Changing a nanobody against a Shewanella lysozyme inhibitor domain

A small alanine in a loop of the target sat at the heart of this site, within reach of several binder side chains. The target was a C-type lysozyme inhibitor domain-containing protein from Shewanella, and the binder was a 125-residue nanobody. All structures and binding effects described here were computed, and none was measured.

Target sequence: MLFTLLLLPLLSLTSACQQLAPMRENPAVHFVCKNGQSLDVRFDNQQQKAVIRYQNKTITLPQQPSGSGFRYADAAHEIRGKGNALTVSLTPDQQIQCVAYP

Starting nanobody: QVQLVETGGGLVQAGGSLRLSCAASGRSISRYIVAWFRQAPGTEREFVALIGLTGVTQYADSVKGRFVISRDNDKNMAYLQMNSLKSEDTAIYYCGAFTYREGVTLTSVESYDYWGQGTQVTVSS

In silico complex, binder last:
């Protein structure tokens, strides 16, 4: 009595679970800022943009040339960073220093 | 209330260069998105170049690679360096300033709140 029935069901379930893994989008990086606020940044390297969530607002900034670190800006908004440090200018009157938090 | 005055226009031969200046008074130019527009006879005022609060620039396709916009906030000035001038660049050039508001089109004449009186640029062939 050779039961060839035990080999069929175990391998197919494992493959389906792996295809649902979190490779669907880049995770947001959380920053804590000196003004007591926080913000999240999703860096989209393929489209060369950063998506910023701050105080229930979403701002998308294109990548800009930078001599050191990274820079994302449009005509009115800017973030700059190097390592874990982020400088944020989302209003004309404020430049805010932030640090990535695990 | 910012006041704007353009200078530096004139007559130049094709292939030549000019530098236009936009002098601000009354308020600091650093608070504005600044643009140059131009108007040839019988046409509407058209976008040429802008420089944002962040220093990010945009150019009309017709001037890319030939014109350079810049600003000097300490001197309360903006500039348009025009190189490789063509007869089609002949126009009155206007400096405009805009207090940033979300959802407004930056290349549209209607978005700019303050204007100078303009400076004539004439490119002879």
């Amino acid at each position: 009595m050779l039961f060839t029935l035990l080999l069929l069901p175990l391998l197919s379930l494992t493959s389906a679970c792996q295809q649902l893994a979190p490779m669907r989008e880049n995770p947001a990086v959380h920053f804590v800022c000196k003004n007591g606020q926080s913000l999240d940044v999703r860096f989209d390297n393929q489209q060369q943009k950063a998506v910023i969530r701050y105080q229930n607002k979403t701002i998308t900034l294109p990548q800009q040339p930078s001599g050191s670190g990274f820079r994302y800006a449009d005509a009115a908004h800017e973030i700059r960073g190097k390592g874990n440090a982020l400088t944020v200018s989302l209003t004309p009157d404020q430049q805010i220093q932030c640090v990535a938090y695990p | 209330q910012v006041q704007l005055v353009e200078t530096g226009g004139g007559l130049v031969q094709a292939g030549g260069s000019l530098r236009l200046s936009c002098a601000a008074s009354g308020r600091s130019i650093s608070r504005y998105i600044v643009a140059w527009f131009r108007q040839a006879p019988g046409t509407e005022r058209e976008f040429v170049a802008l420089i944002g609060l962040t220093g990010v620039t945009q150019y009309a396709d017709s001037v890319k690679g030939r014109f350079v916009i810049s600003r000097d906030n300490d001197k309360n000035m903006a500039y348009l360096q025009m190189n490789s001038l063509k007869s089609e660049d002949t126009a009155i050039y206007y400096c405009g300033a805009f207090t940033y508001r979300e959802g407004v089109t930056l290349t549209s004449v209607e978005s700019y709140d303050y204007w100078g009186q303009g400076t004539q640029v004439t490119v002879s062939s």

Residues are numbered sequentially along each chain, without an antibody numbering scheme. The alanine was the target's Ala75, whose backbone hydrogen-bonded to the backbones of Leu53 and Thr54 in the binder's CDR2. Each trial was built on and compared with the reference, the best design up to that point.

The first trial combined L53V and V56D in CDR2, and predicted affinity fell sharply. Leu53 had rested against the target's Ala76, and Val56 against Gln64, Ala73 and Asp74. The variant could not be placed reliably, so its contacts are unknown. A new carboxylate near Asp74 may have been repelled, but the two changes could not be separated.

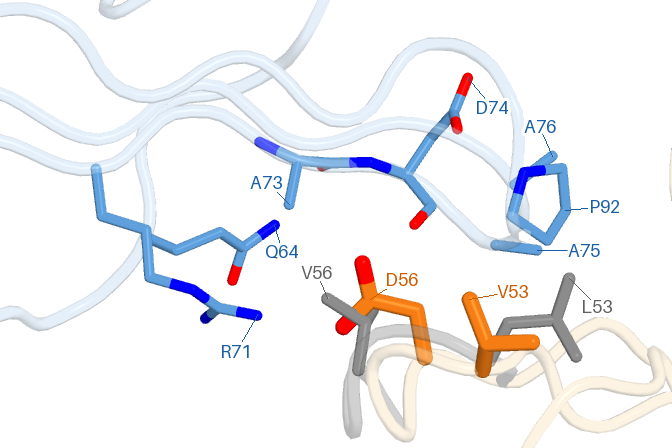
V56D and L53V near target Gln64, Asp74, Ala75 and Ala76, with old side chains gray, new ones orange and target residues blue. Dashes in these pictures mark polar contacts in a single prediction; the text goes by what most predictions agree on, which may be fewer bonds.

With T54W and V56Y, predicted affinity stayed about level. Thr54 had hydrogen-bonded to the target's Arg71, Asp74 and Ala75. Trp54 gave up those bonds and lay against His77, Glu78, Ser89, Pro92 and Gln95. Tyr56 met Gln64, Asp74 and Ala75, and the binder's Leu106 also settled against Ala75. Broader packing perhaps offset the lost bonds, but the reference was kept.

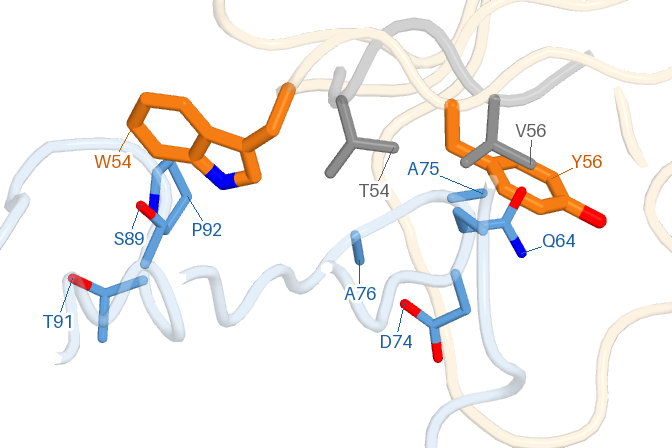
T54W and V56Y with target Gln64, Asp74, Ala75, Ser89 and Pro92.

Pairing I33L in CDR1 with Y100R in CDR3 made the nanobody far less likely to bind, by the model. Ile33 had touched the target's Ala75, while the ring of Tyr100 covered Ala76 and His77. No dependable complex emerged to show whether the altered branching or the flexible, charged arginine was responsible.

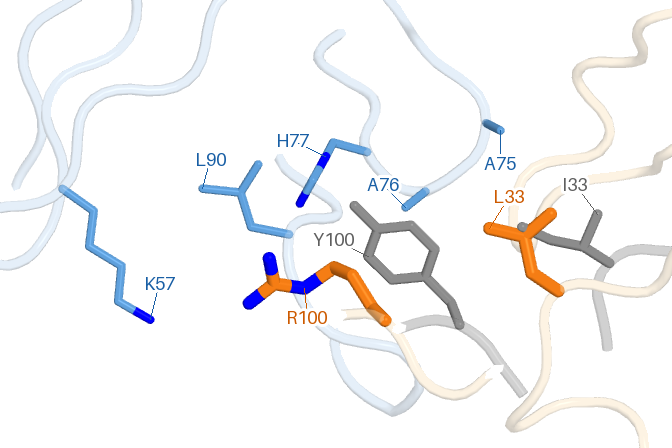
Y100R and I33L beside target Ala75, Ala76 and His77.

After G52I alone, predicted affinity decreased steeply. Gly52 of CDR2 had only grazed the target's Ala75, and the variant's position was uncertain. Glycine fits spaces and backbone shapes that isoleucine cannot, so the added bulk probably crowded or distorted the loop.

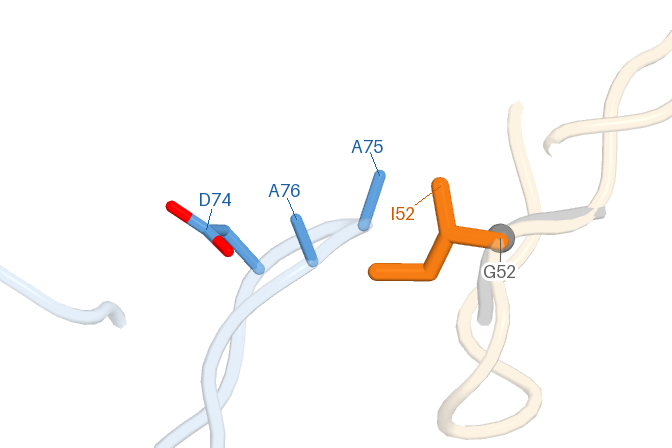
G52I laid onto the earlier design's pose, near target Asp74, Ala75 and Ala76.

The variant carrying V56P and L106S was predicted to bind much more weakly. Val56 had lain along the target's Gln64, Ala73 and Asp74, while Leu106 of CDR3 just brushed Ala75. Proline constrains the backbone and serine removes nonpolar surface, but without a trustworthy structure either could have been the cause.

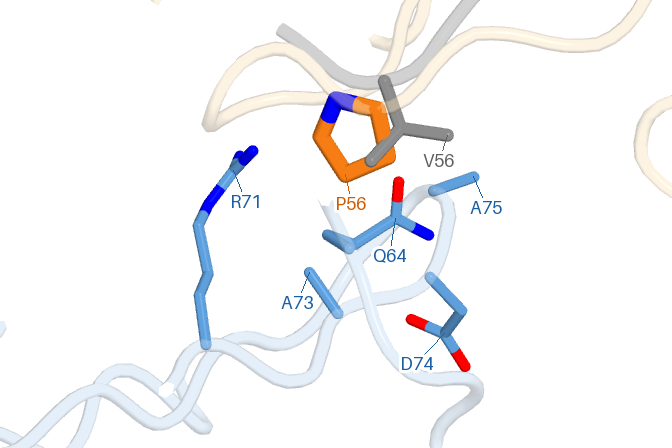
V56P near target Gln64, Ala73 and Asp74.

T54K came next, and predicted affinity fell. Lys54 kept the backbone hydrogen bond to the target's Arg71 and reached Glu78, though without a salt bridge. It lost the bonds to Asp74 and Ala75 and the contact with Ala76 and His77. A short hydroxyl side chain seemed better suited to this stretch of target backbone.

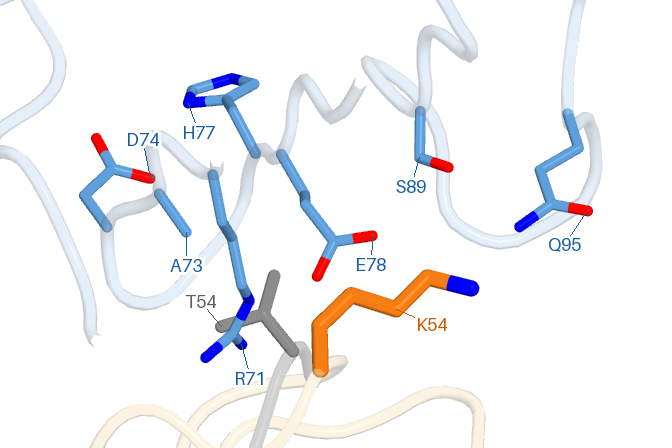
T54K with target Arg71, Asp74, His77 and Glu78.

Together, L53V and T54E brought a large decrease in predicted affinity. Both altered residues had been bonded to the backbone of the target's Ala75, and the model found no convincing arrangement for their replacements. Glutamate may have been unwelcome near Asp74 and Glu78, though the shorter valine could also have contributed.

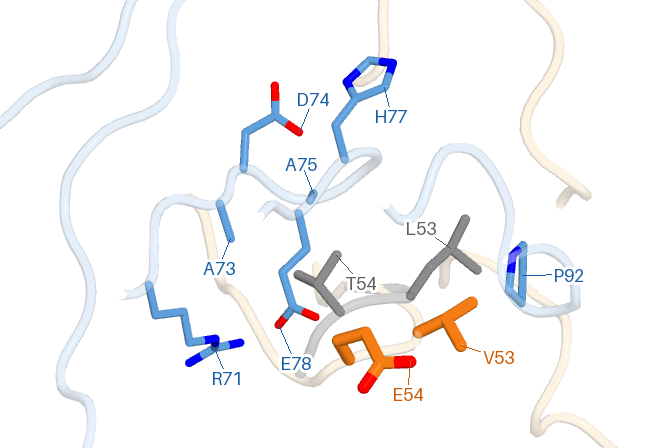
T54E and L53V near target Arg71, Asp74, Ala75 and Glu78.

I33V with T54L was also much less likely to bind, by the model. Valine shortened the side chain that had met the target's Ala75, and leucine lacked the hydroxyl that Thr54 could offer to the backbone of Asp74. The complex was too uncertain to show which mattered.

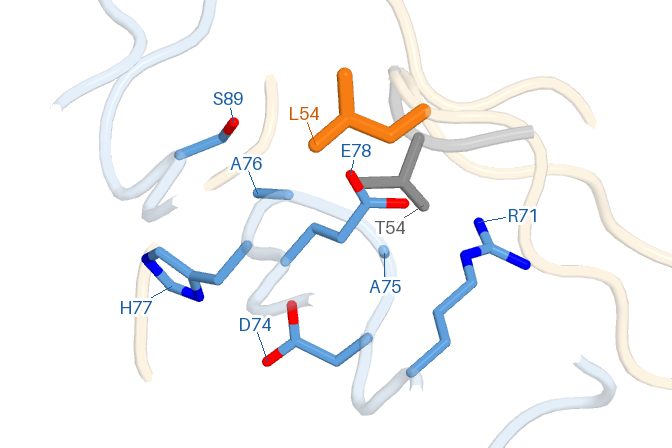
T54L among target Arg71, Asp74, Ala75 and His77.

When S30R in CDR1 was combined with L53I, predicted affinity rose. Like serine before it, Arg30 had no consistent partner on the target. Ile53 reproduced leucine's backbone bond with Ala75 and its contact with Ala76. The contacts therefore did not explain the gain. Both changes were carried into the new reference.

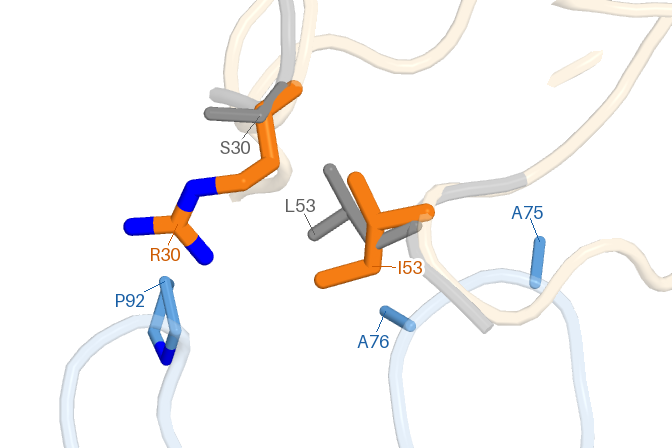
L53I and S30R with target Ala75, Ala76 and Pro92.

Y100N gave a design predicted to bind more weakly. Asn100 still touched the target's Ala76 and formed a hydrogen bond to His77, where tyrosine had rested against both. Elsewhere, the binder's Ile33 and Thr54 regained contacts with Ala75. Even so, a small amide apparently could not replace the broad face of the ring.

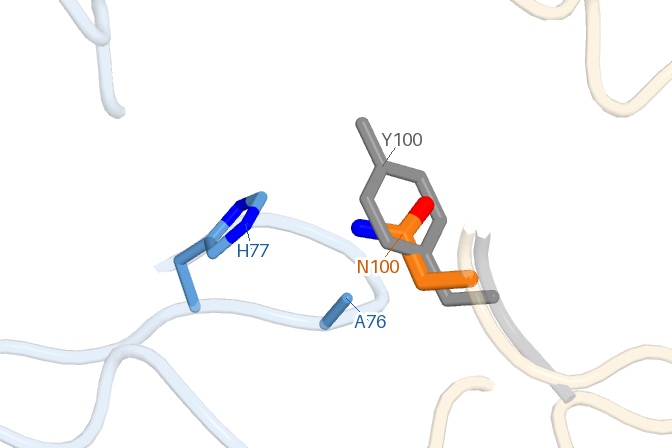
Y100N beside target Ala76 and His77.

Predicted affinity decreased with R31S in CDR1 and L50F in CDR2. Arg31 had formed a salt bridge with the target's Asp93, which Ser31 scarcely reached. Phe50 was as marginal a neighbor of Ala75 as leucine had been, while the binder's Thr54 regained its backbone bond there. The lost charge pair was the likelier cause, although it was not tested alone.

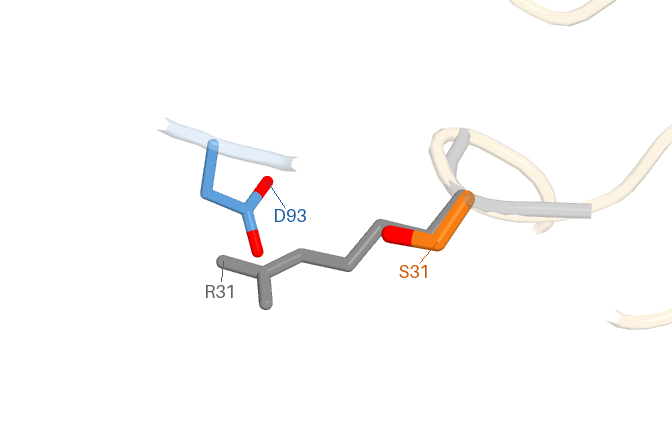
R31S opposite target Asp93.

The single change I53W increased predicted affinity. Trp53 kept the backbone bond with the target's Ala75 and the contact with Ala76, added a hydrogen bond to the backbone of Ala76, and spread over Ser89, Thr91 and Pro92. The binder's Arg31 also came against Pro92. Tryptophan offers both a wide ring and an NH donor, which plausibly let it span the two target loops. This design became the reference.

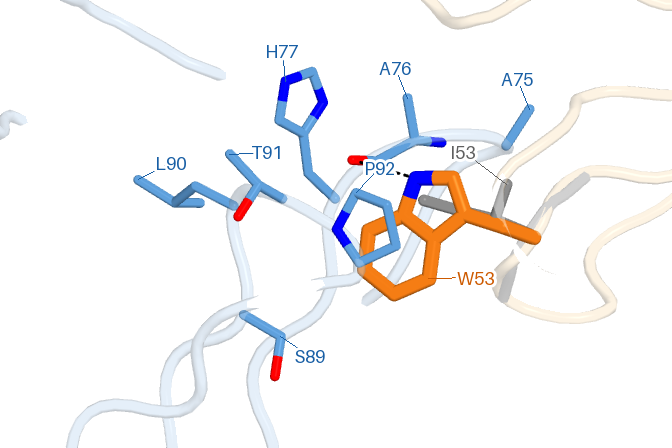
I53W with target Ala75, Ala76, Ser89, Thr91 and Pro92.

With I33D, predicted affinity fell a long way. Ile33 had sat against the target's Ala75, whereas Asp33 hardly met it. New contacts from the binder's Arg31 to Asp93 and from Thr54 to the Ala75 backbone did not compensate. A carboxylate beside an alanine methyl group probably lost water without finding a partner.

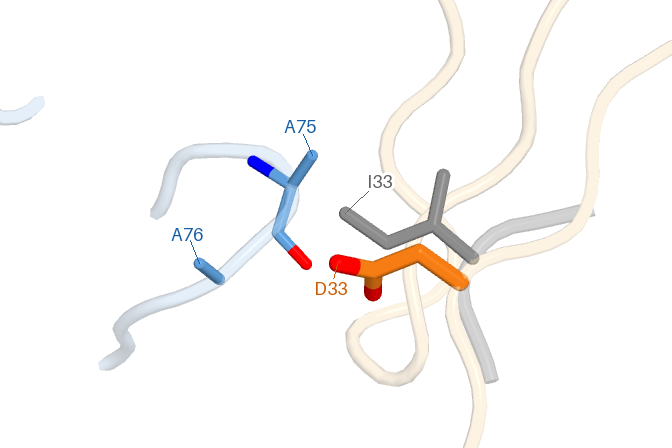
I33D next to target Ala75 and Ala76.

L50M with Y100R left the nanobody less likely to bind, by the model. Met50 met the target's Ala75 more fully than leucine had, and the binder's Thr54 gained a bond to that alanine's backbone. However, Arg100 kept only Ala76, losing His77, and Trp53 lost its hydrogen bond to Ala76. This was consistent with a preference for tyrosine at position 100, though methionine's share was unknown.

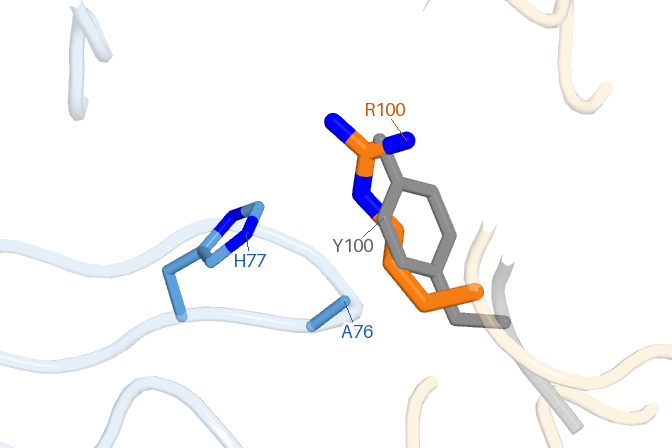
Y100R near target Ala76 and His77.

T54W, now on its own, produced a large drop in predicted affinity. Trp54 kept the backbone bond to the target's Arg71 but lost the one to Asp74, and its ring extended over His77, Glu78, Ser89, Thr91 and Pro92. The binder's Trp53 lost Ser89 and its bond to Ala76, and Arg31 lost Pro92. The two tryptophans seemingly competed for one surface. That could explain why T54W had been tolerated beside Leu53, although V56Y was also present then.

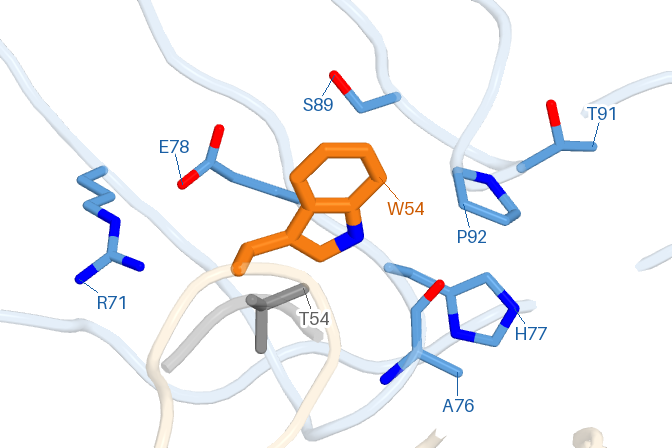
T54W with target Arg71, His77, Ser89, Thr91 and Pro92.

The W53F variant was predicted to bind more weakly. Phe53 retained the backbone bond with the target's Ala75 and still covered Ala76, Thr91 and Pro92. It missed Ser89 and the hydrogen bond to Ala76, suggesting that tryptophan's extra reach and ring NH were both useful.

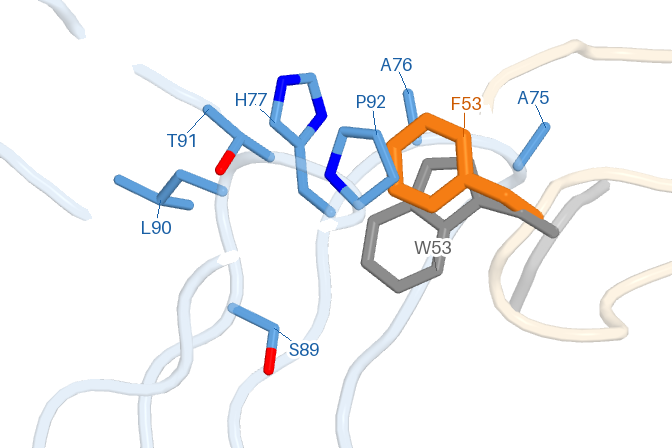
W53F among target Ala76, Ser89, Thr91 and Pro92.

For W53D with L106F, predicted affinity decreased greatly. Asp53 preserved only the backbone bond with the target's Ala75. Phe106 reached Asp74, Ala75 and Ala76, where leucine had been peripheral, and the binder's Thr54 gained a bond to the Ala75 backbone. These additions apparently could not make up for losing the tryptophan ring.

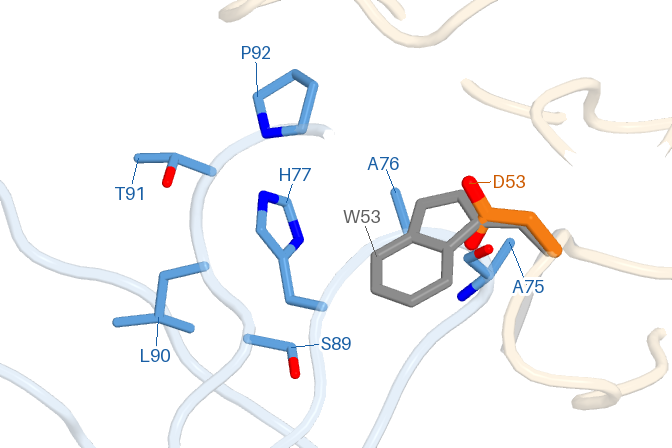
W53D with target Ala75, Ala76, Ser89, Thr91 and Pro92.

The best design was the one made by I53W, which differed from the start by S30R and L53W. It was predicted to bind far more tightly than the starting nanobody, with a confidently modelled interface. In this complex, Arg30 formed a salt bridge with the target's Asp93 and a hydrogen bond to the backbone of Pro92, and Glu102 of CDR3 touched the target's Lys57.

Final nanobody: QVQLVETGGGLVQAGGSLRLSCAASGRSIRRYIVAWFRQAPGTEREFVALIGWTGVTQYADSVKGRFVISRDNDKNMAYLQMNSLKSEDTAIYYCGAFTYREGVTLTSVESYDYWGQGTQVTVSS

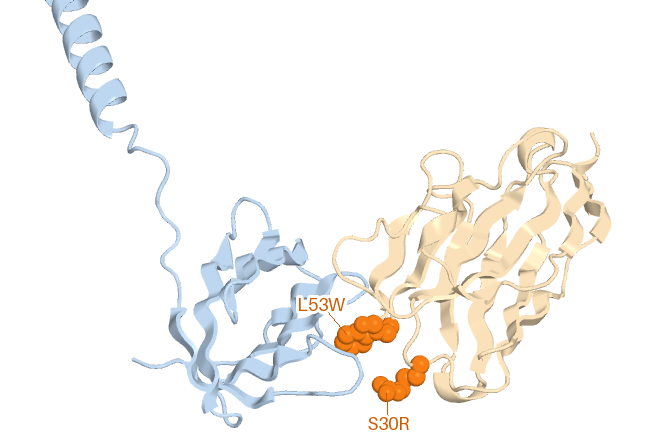
The whole final complex, with the target pale blue, the binder pale orange and the side chains that differ from the start as orange spheres.

The predictions favored a binder that grips the target from Asp74 to His77 and reaches across to Ser89, Thr91 and Pro92. Tryptophan at binder position 53 did this best, with a small threonine at 54 bonding to the backbone of Asp74. They also favored glycine at 52, nonpolar isoleucine at 33 against Ala75, and tyrosine at 100 over Ala76 and His77. On less direct evidence, they supported valine at 56 and arginines at 30 and 31 facing Asp93. They argued against bulk at 52, lysine at 54, a second tryptophan beside Trp53 and losing the ring at 100. Every design that put an acidic side chain at 33, 53, 54 or 56 was predicted to bind much more weakly, though only position 33 was tested that way alone.